# Mutational analysis of a nanobody against a GST N-terminal domain-containing protein

Target, a GST N-terminal domain-containing protein from Bacillota (possibly a single domain of it): MFQMVGADWCDKCRKAKRVLQEKGLWEQIEYIDYDTPAGKKLAAQLGAEHIPFFVDQGELVEYVGQILHKLTEANLKKSLGLGGGEVFQ

Starting nanobody (VHH): QVQLQESGGGLVQAGGSLRLSCAASGSTLSINYVGWYRQAPGKQRELVAAIFSSGSTIYANSVKGRFTISRDNAANTVYLQMNSLKPEDTAVYYCNVIEGLGPSDFNDYWGQGTQVTVSS

Folding the sequences together gives this model.
């Protein structure tokens, strides 16, 4: 499960969402609002000092290149249709 | 301010080869992601190949074994070697760079595109 913790008032969060949407990667992400107990708990547990931050399998992923690499791989595996031939979006 | 210039497109016979170049210029660049995308008339833009700062590469299934992405960091340039070209590879090819100046900072840049036309 790949997660992004962010907020609508955060310019960098909106930019990250827009860029990921443009690349068709946003559907792979569970969005968590930082201004909720869940968002604040994740930030405290993982030591995240900024939003947005990304979480893969409970671990913080802060490097943009790694974020894009993981999401792009997951998206292409989904498009291969290992369970039934899904169309790449 | 990163500026991207694609080159190397053109008309080629099916089975032929082309090499696309994407040269970056402007302010100091920290490259985290470089992707080649293509868009054919009436179709959505699609990822063709990507190279990451680690040197790892990813290819769309339609181009695996025929296309190779590579990077020359000293020249600040990324290449797409396209072999065994097919008419369905006809499209405008775009270079995309995501520059990370800080944690989770998605600085997105696109080139103007270069036309590739593969005749049967």
């Amino acid at each position: 499960m790949f997660q992004m913790v962010g907020a609508d008032w955060c310019d960098k969060c909106r930019k990250a969402k827009r860029v990921l949407q443009e690349k068709g990667l946003w559907e792979q992400i569970e969005y968590i609002d930082y201004d909720t107990p869940a968002g604040k708990k994740l930030a405290a547990q993982l030591g995240a000092e900024h939003i947005p931050f990304f979480v893969d399998q409970g671990e913080l992923v802060e490097y943009v290149g790694q974020i894009l690499h993981k999401l792009t791989e997951a998206n292409l595996k989904k498009s291969l249709g290992l369970g039934g031939g899904e169309v790449f979006q | 301010q990163v500026q991207l210039q694609e080159s190397g497109g053109g008309l080629v016979q099916a089975g032929g080869s082309l090499r696309l170049s994407c040269a970056a210029s402007g302010s100091t660049l920290s490259i985290n992601y470089v992707g080649w995308y293509r868009q054919a008339p009436g179709k959505q833009r699609e990822l063709v190949a990507a190279i990451f700062s680690s040197g790892s590469t990813i290819y769309a299934n339609s181009v695996k074994g025929r296309f190779t992405i590579s990077r020359d960091n000293a020249a600040n340039t990324v290449y797409l070697q396209m072999n065994s070209l097919k008419p369905e590879d006809t499209a405008v090819y775009y270079c995309n760079v995501i520059e990370g100046l800080g944690p989770s900072d998605f600085n997105d840049y696109w080139g103007q595109g270069t036309q590739v036309t593969v005749s049967s």

Residues are numbered sequentially along each chain, without an antibody scheme. The site was largely helical. The nanobody's CDR1 and CDR2 lay along the helix bearing target L68, H69 and T72, while CDR3 reached a second helix, where target A16 and V19 sat among the charged K15, E22 and K23.

All structures and binding outcomes here were computational predictions, and none was measured. Each step was compared with the baseline, the best design up to that point.

## 1. P103→G

Binder P103, in CDR3, only grazed target E62. Taken on its own, P103→G appeared to favor predicted binding, and it entered the baseline.

G103 formed a main-chain hydrogen bond with target V64. Binder I98 also reached V64, and binder D105 gained packing on target K12 and a salt bridge to K15, although binder F106 lost target L20 and F54. Glycine's flexibility and free amide hydrogen, both absent from proline, probably let the loop resettle.

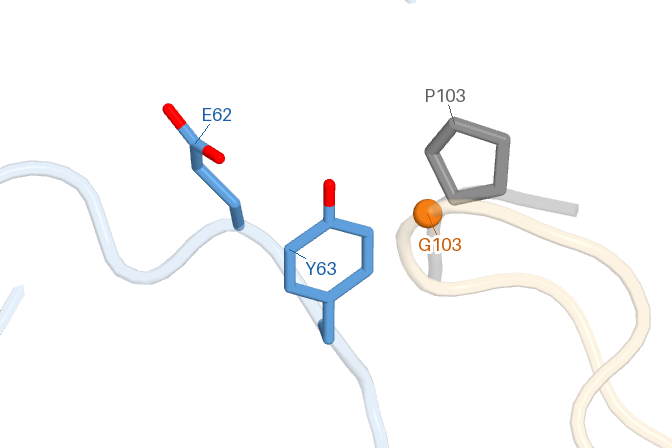
P103→G near target E62 and Y63, with the old side chain gray, the new one orange and target residues blue. Dashes in these pictures mark polar contacts in a single prediction; the text counts only contacts that most of the models share.

## 2. G103→S

Binder G103 now held a main-chain hydrogen bond to target V64. Serine here impaired predicted binding and was not kept.

S103 bonded instead to the backbone of target P52 and E62 and packed on F54. Binder S104 lost its own bond to P52, and binder D105 left target K12. The new contacts seemingly came at the expense of neighboring ones.

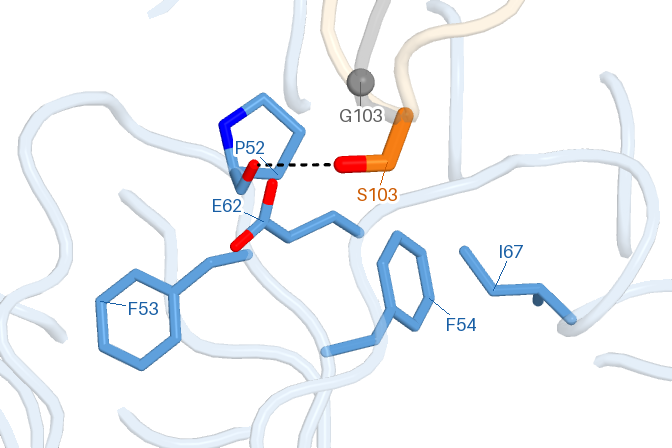
G103→S, superposed, with target P52, F54 and E62.

## 3. F106→D

Binder F106, in CDR3, packed on target K15, A16, V19 and V64, and its backbone bonded to K15. Given F106→D, predicted binding dropped steeply, and the baseline stood.

The variant could not be placed reliably on the target. A short, charged side chain was probably unable to cover this largely nonpolar patch, even with a lysine nearby.

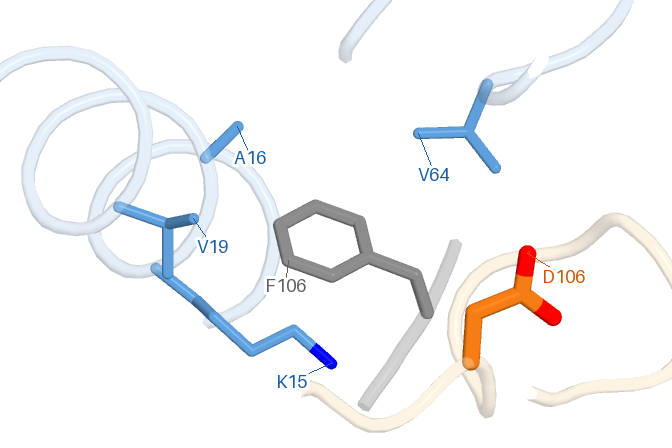
F106→D, superposed, with target K15, A16, V19 and V64.

## 4. G103→W

This step again replaced binder G103, the backbone partner of target V64. Grafting G103→W onto the baseline left its predicted grip about unchanged, and glycine stayed.

The pose shifted, and W103 packed on target A16, L20, F54, V64 and I67. Binder L101 took over the backbone bond to V64, while binder I98 lost target L68 and binder S104 lost its bond to target P52. Bulk was thus tolerated, with gains and losses apparently cancelling.

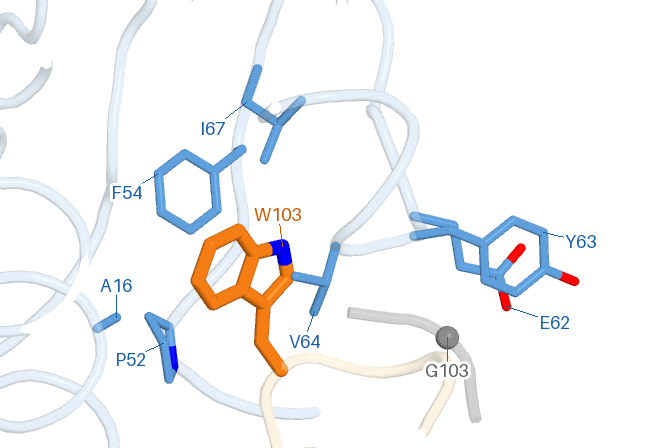
G103→W, superposed, with target A16, F54, V64 and I67.

## 5. Y33→V

Binder Y33, in CDR1, rested on target L68. By itself, Y33→V appeared to disfavor predicted binding strongly, and it was discarded.

No dependable pose emerged. Valine is hydrophobic but short, and may simply have failed to reach the leucine.

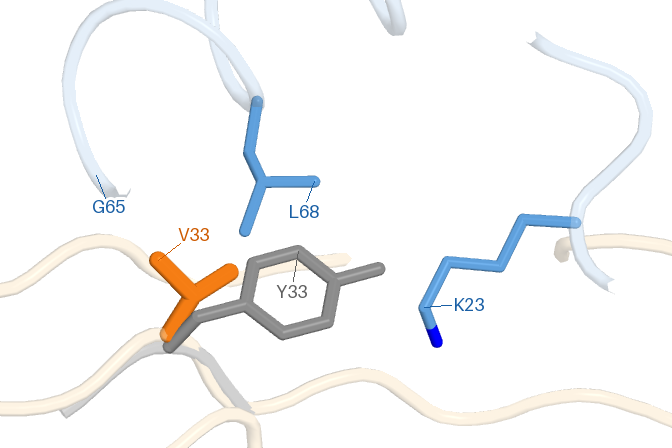
Y33→V, superposed, with target K23, G65 and L68.

## 6. F106→M

The ring of binder F106 lay across target K15, A16, V19 and V64. Methionine here severely impaired predicted binding and was rejected.

The nanobody adopted a different pose, with M106 on target I67, K70 and L71. Hydrophobicity alone seemed insufficient, as a flexible chain offers less shape complementarity than a flat ring can.

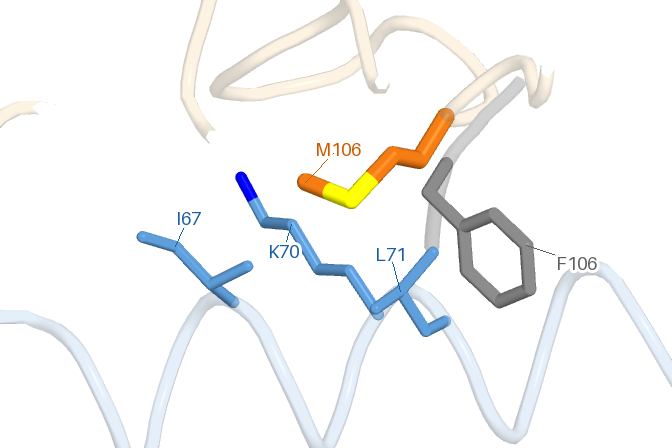
F106→M, superposed, with target I67, K70 and L71.

## 7. G100→W

Binder G100, in CDR3, made only glancing contact with target V64. With G100→W, predicted binding fell sharply, so the baseline was retained.

The prediction settled on no credible pose. The indole may have been too bulky for a position so close to the target's main chain.

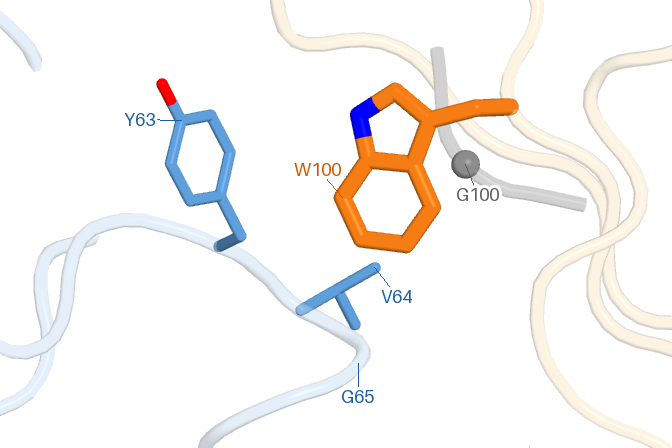
G100→W, superposed, with target Y63, V64 and G65.

## 8. Y33→M + G103→R + S104→G

Binder Y33 packed on target L68, and G103 bonded to the backbone of target V64. Binder S104 bonded to the backbone of target P52 and packed on F54. Grafting all three mutations onto the baseline loosened its predicted grip, and the set was dropped.

M33 still reached L68, R103 packed on and bonded to target H50, and G104 only brushed H50 and P52. Binder D105 lost a salt bridge to target K12. An arginine near that lysine may have been unfavorable, but no mutation could be blamed individually.

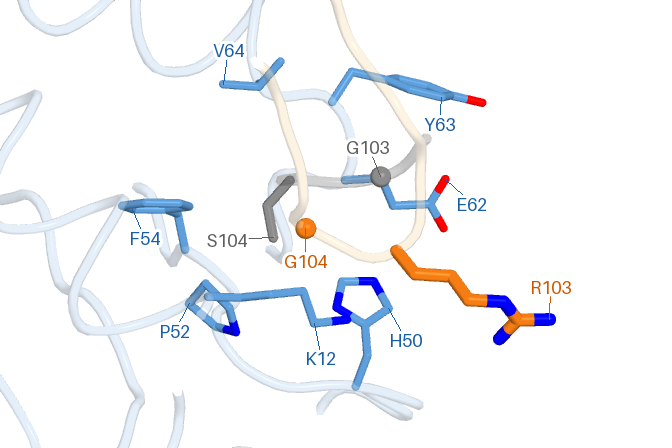
G103→R + S104→G with target K12, H50, P52 and V64.

## 9. F106→W

Binder F106 covered target A16, V19 and V64 and both packed on and bonded to K15. In isolation, F106→W appeared to disfavor predicted binding heavily, and phenylalanine remained.

W106 kept those contacts, but the pose shifted. Binder I98 lost target V64 and L68, and binder G103 lost its bond to V64. The larger ring probably fitted only by displacing the rest of the loop.

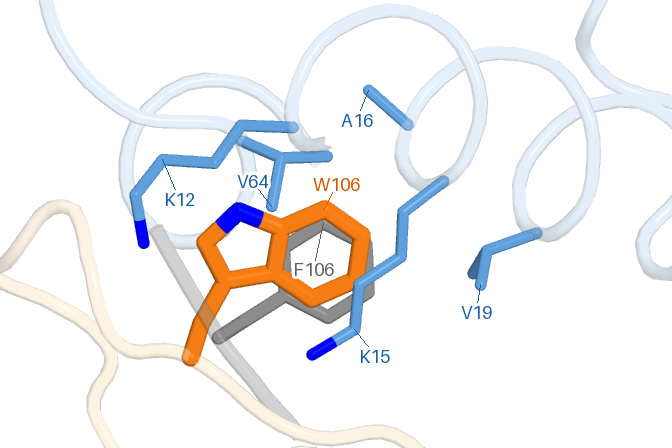
F106→W with target K15, A16, V19 and V64.

## 10. N96→K

Binder N96, at the base of CDR3, hydrogen-bonded to target K23. Lysine here greatly impaired predicted binding and was set aside.

The nanobody docked differently, leaving K96 just within reach of target L80. Replacing a hydrogen-bond acceptor with a positive charge probably created repulsion from K23.

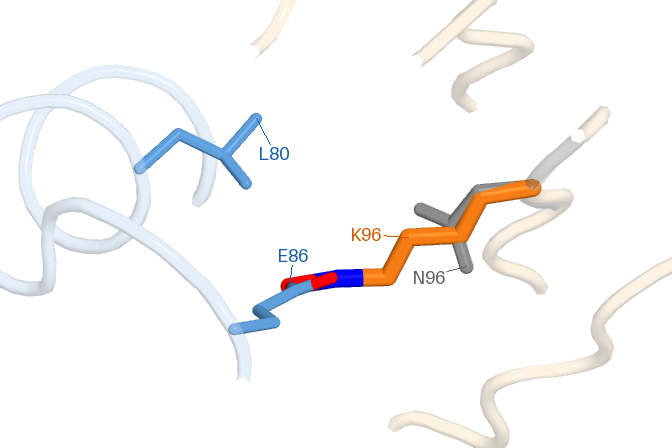
N96→K, superposed, with target L80 and E86.

## 11. S56→I

Binder S56, in CDR2, lightly touched target H69. Given S56→I, predicted binding dropped substantially, and serine was kept.

I56 packed on target H69 and Q89, while binder S104 lost target F54. These modest changes did not explain so large a decline.

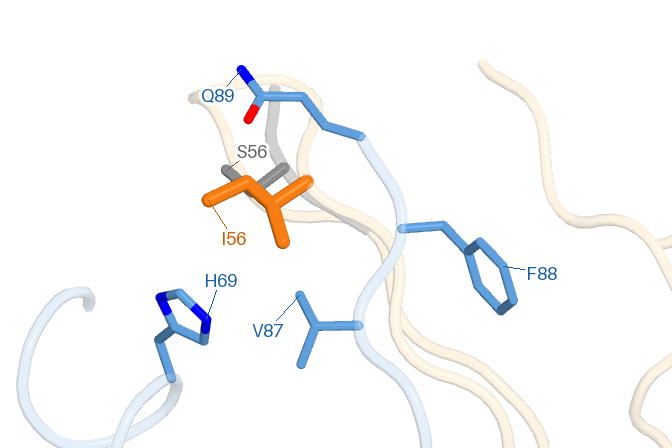
S56→I with target H69, V87, F88 and Q89.

## 12. D108→E

Binder D108, in CDR3, packed on target V19 and formed a salt bridge with K23, close to the like-charged E22. Grafting D108→E onto the baseline improved its predicted grip, and the mutation was carried forward.

E108 had the same partners, and binder W110 gained a hydrogen bond to target E22. The extra methylene may have let the carboxylate sit more comfortably between the target's opposite charges.

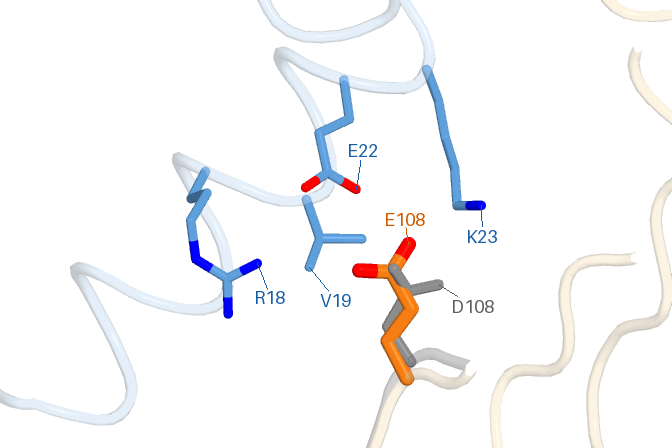
D108→E with target R18, V19, E22 and K23.

## 13. F52→Y

Binder F52, in CDR2, packed on target L68 and H69. Taken alone, F52→Y appeared to disfavor predicted binding, and it was not adopted.

Y52 retained H69 but lost L68, and binder N32 lost target G65. The added hydroxyl, which found no hydrogen-bond partner on the target, may have nudged the ring off the helix.

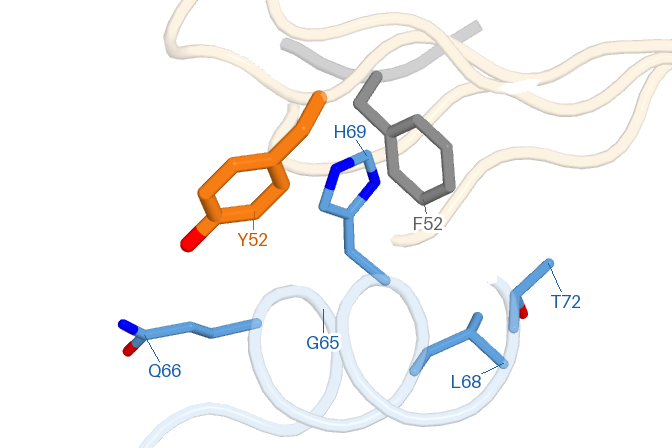
F52→Y with target G65, L68 and H69.

## 14. N107→V

Binder N107, in CDR3, had only marginal contact with target K15. Valine here markedly impaired predicted binding, and the baseline held.

The pose changed, and V107 had no consistent target partner. Losing so slight a contact hardly explained this; asparagine may instead have supported the loop's shape between binder F106 and E108.

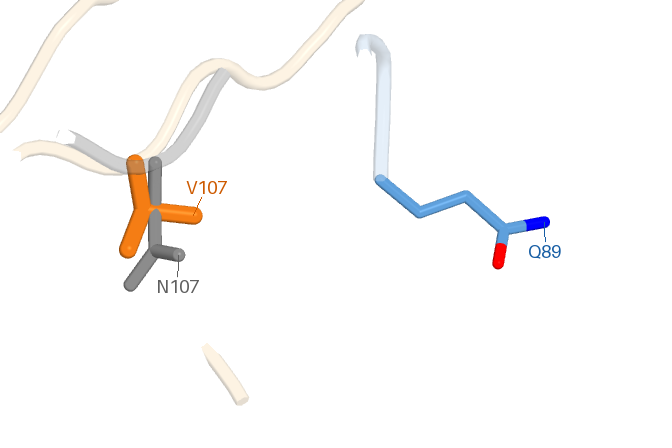
N107→V, superposed, with target Q89.

## 15. I58→L + G100→D + S104→G

Binder I58, in CDR2, packed on target H69, T72, E73 and L76. Binder G100 grazed target V64, while S104 bonded to the backbone of target P52 and packed on F54. Given these three mutations, predicted binding rose, and all entered the baseline.

L58 kept its predecessor's partners except L76. D100 packed on target Y63 and hydrogen-bonded to the backbone of V64 and G65. The main chain of G104 bonded to target H50, and that of binder G103 exchanged target V64 for K12. Binder F52 lost target L68, and binder D105 lost a salt bridge to K12.

A carboxylate suits the exposed backbone amides at the start of a helix, making D100 a plausible contributor, but its effect was not isolated.

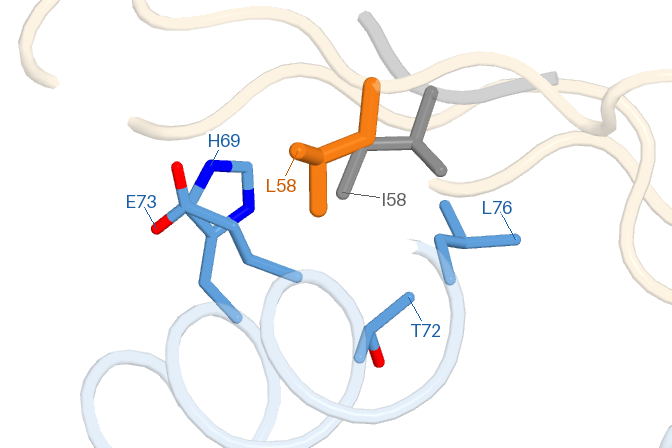
I58→L with target H69, T72, E73 and L76.

## 16. N107→L

Binder N107 still sat at the fringe of target K15. Grafting N107→L onto the baseline greatly loosened its predicted grip, and asparagine stayed.

As with valine, the nanobody docked differently and the new residue found no stable partner. Both results suggested that a nonpolar side chain here unsettled CDR3.

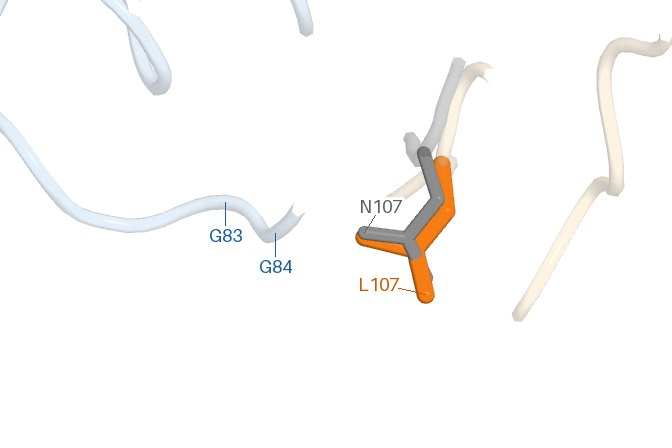
N107→L, superposed, with target G83 and G84.

## 17. F52→V + D100→N + F106→Y

Binder F52 packed on target G65, Q66 and H69. Binder D100 lay on target Y63 and bonded to the V64 and G65 backbone, while F106 covered target K15, A16, V19 and V64. Together, the mutations appeared to disfavor predicted binding strongly, and none was kept.

V52 reached only H69, N100 lost the V64 bond, and Y106 gained a further bond to K15 but lost A16. Binder G103 and G104 lost their bonds to target K12 and H50, and binder I98 left V64. Each mutation gave up something, so the decline could not be assigned to one.

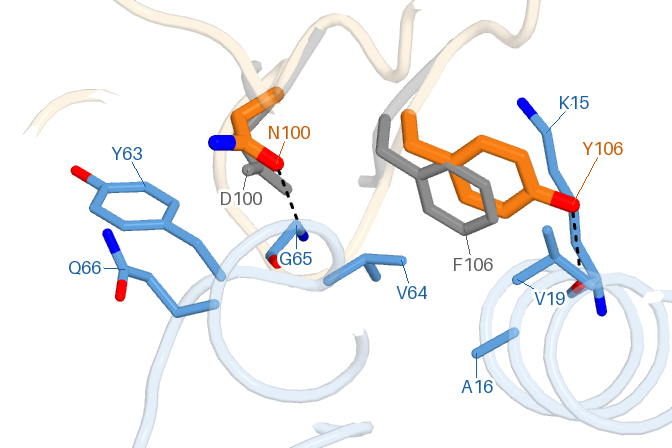
D100→N + F106→Y with target K15, V19, Y63, V64 and G65.

## 18. I51→V + F52→M + D100→E

Binder I51, in CDR2, skimmed target H69, and binder F52 packed on target G65, Q66 and H69. Binder D100 engaged target Y63 and the backbone of V64 and G65. The combination hardly moved predicted binding, and the baseline was unchanged.

V51 had no persistent target contact and binder I98 lost V64, but M52 and E100 reproduced their predecessors' contacts. Preserving nonpolar reach at binder position 52 and a carboxylate at 100 may have been enough.

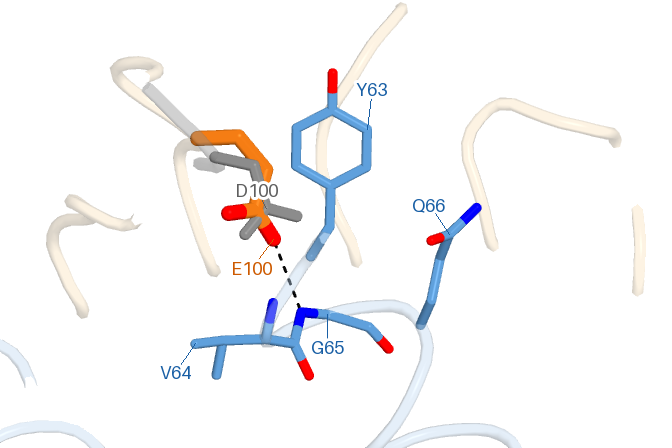
D100→E with target Y63, V64, G65 and Q66.

## The final design and the target's preferences

The best design came from step 15 and carried I58→L + G100→D + P103→G + S104→G + D108→E. Its interface was confidently modelled, and its predicted binding was far better than that of the starting nanobody.

Final sequence: QVQLQESGGGLVQAGGSLRLSCAASGSTLSINYVGWYRQAPGKQRELVAAIFSSGSTLYANSVKGRFTISRDNAANTVYLQMNSLKPEDTAVYYCNVIEDLGGGDFNEYWGQGTQVTVSS

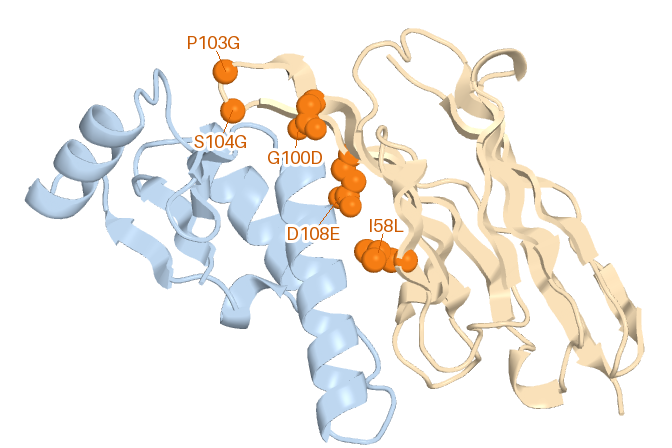
The final complex, with the target pale blue, the binder pale orange and side chains that differ from the start as orange spheres.

The predictions favored phenylalanine at binder position 106, on target A16, V19 and V64; charged, flexible and larger replacements all fared much worse. Beside it, target K23 was best met by binder N96 and an acid at 108, preferably glutamate, while binder D105 paired with target K15.

Along the target helix from V64 to E73, the predictions favored hydrophobic side chains with sufficient reach: binder Y33, F52, L58 and I98. The backbone of target V64 and G65 suited an acid at binder position 100, and glycines at 103 and 104 offered main-chain bonds to target K12 and H50. The evidence for positions 58, 100 and 104 came from combined mutations, however.

Small or polar binder residues mattered even where they first appeared peripheral, notably N107 and S56, the latter hydrogen-bonded to target H69 in the final model. The predictions argued against aliphatic replacements at those positions, and against valine at 33, tyrosine at 52, lysine at 96, tryptophan at 100 and serine at 103.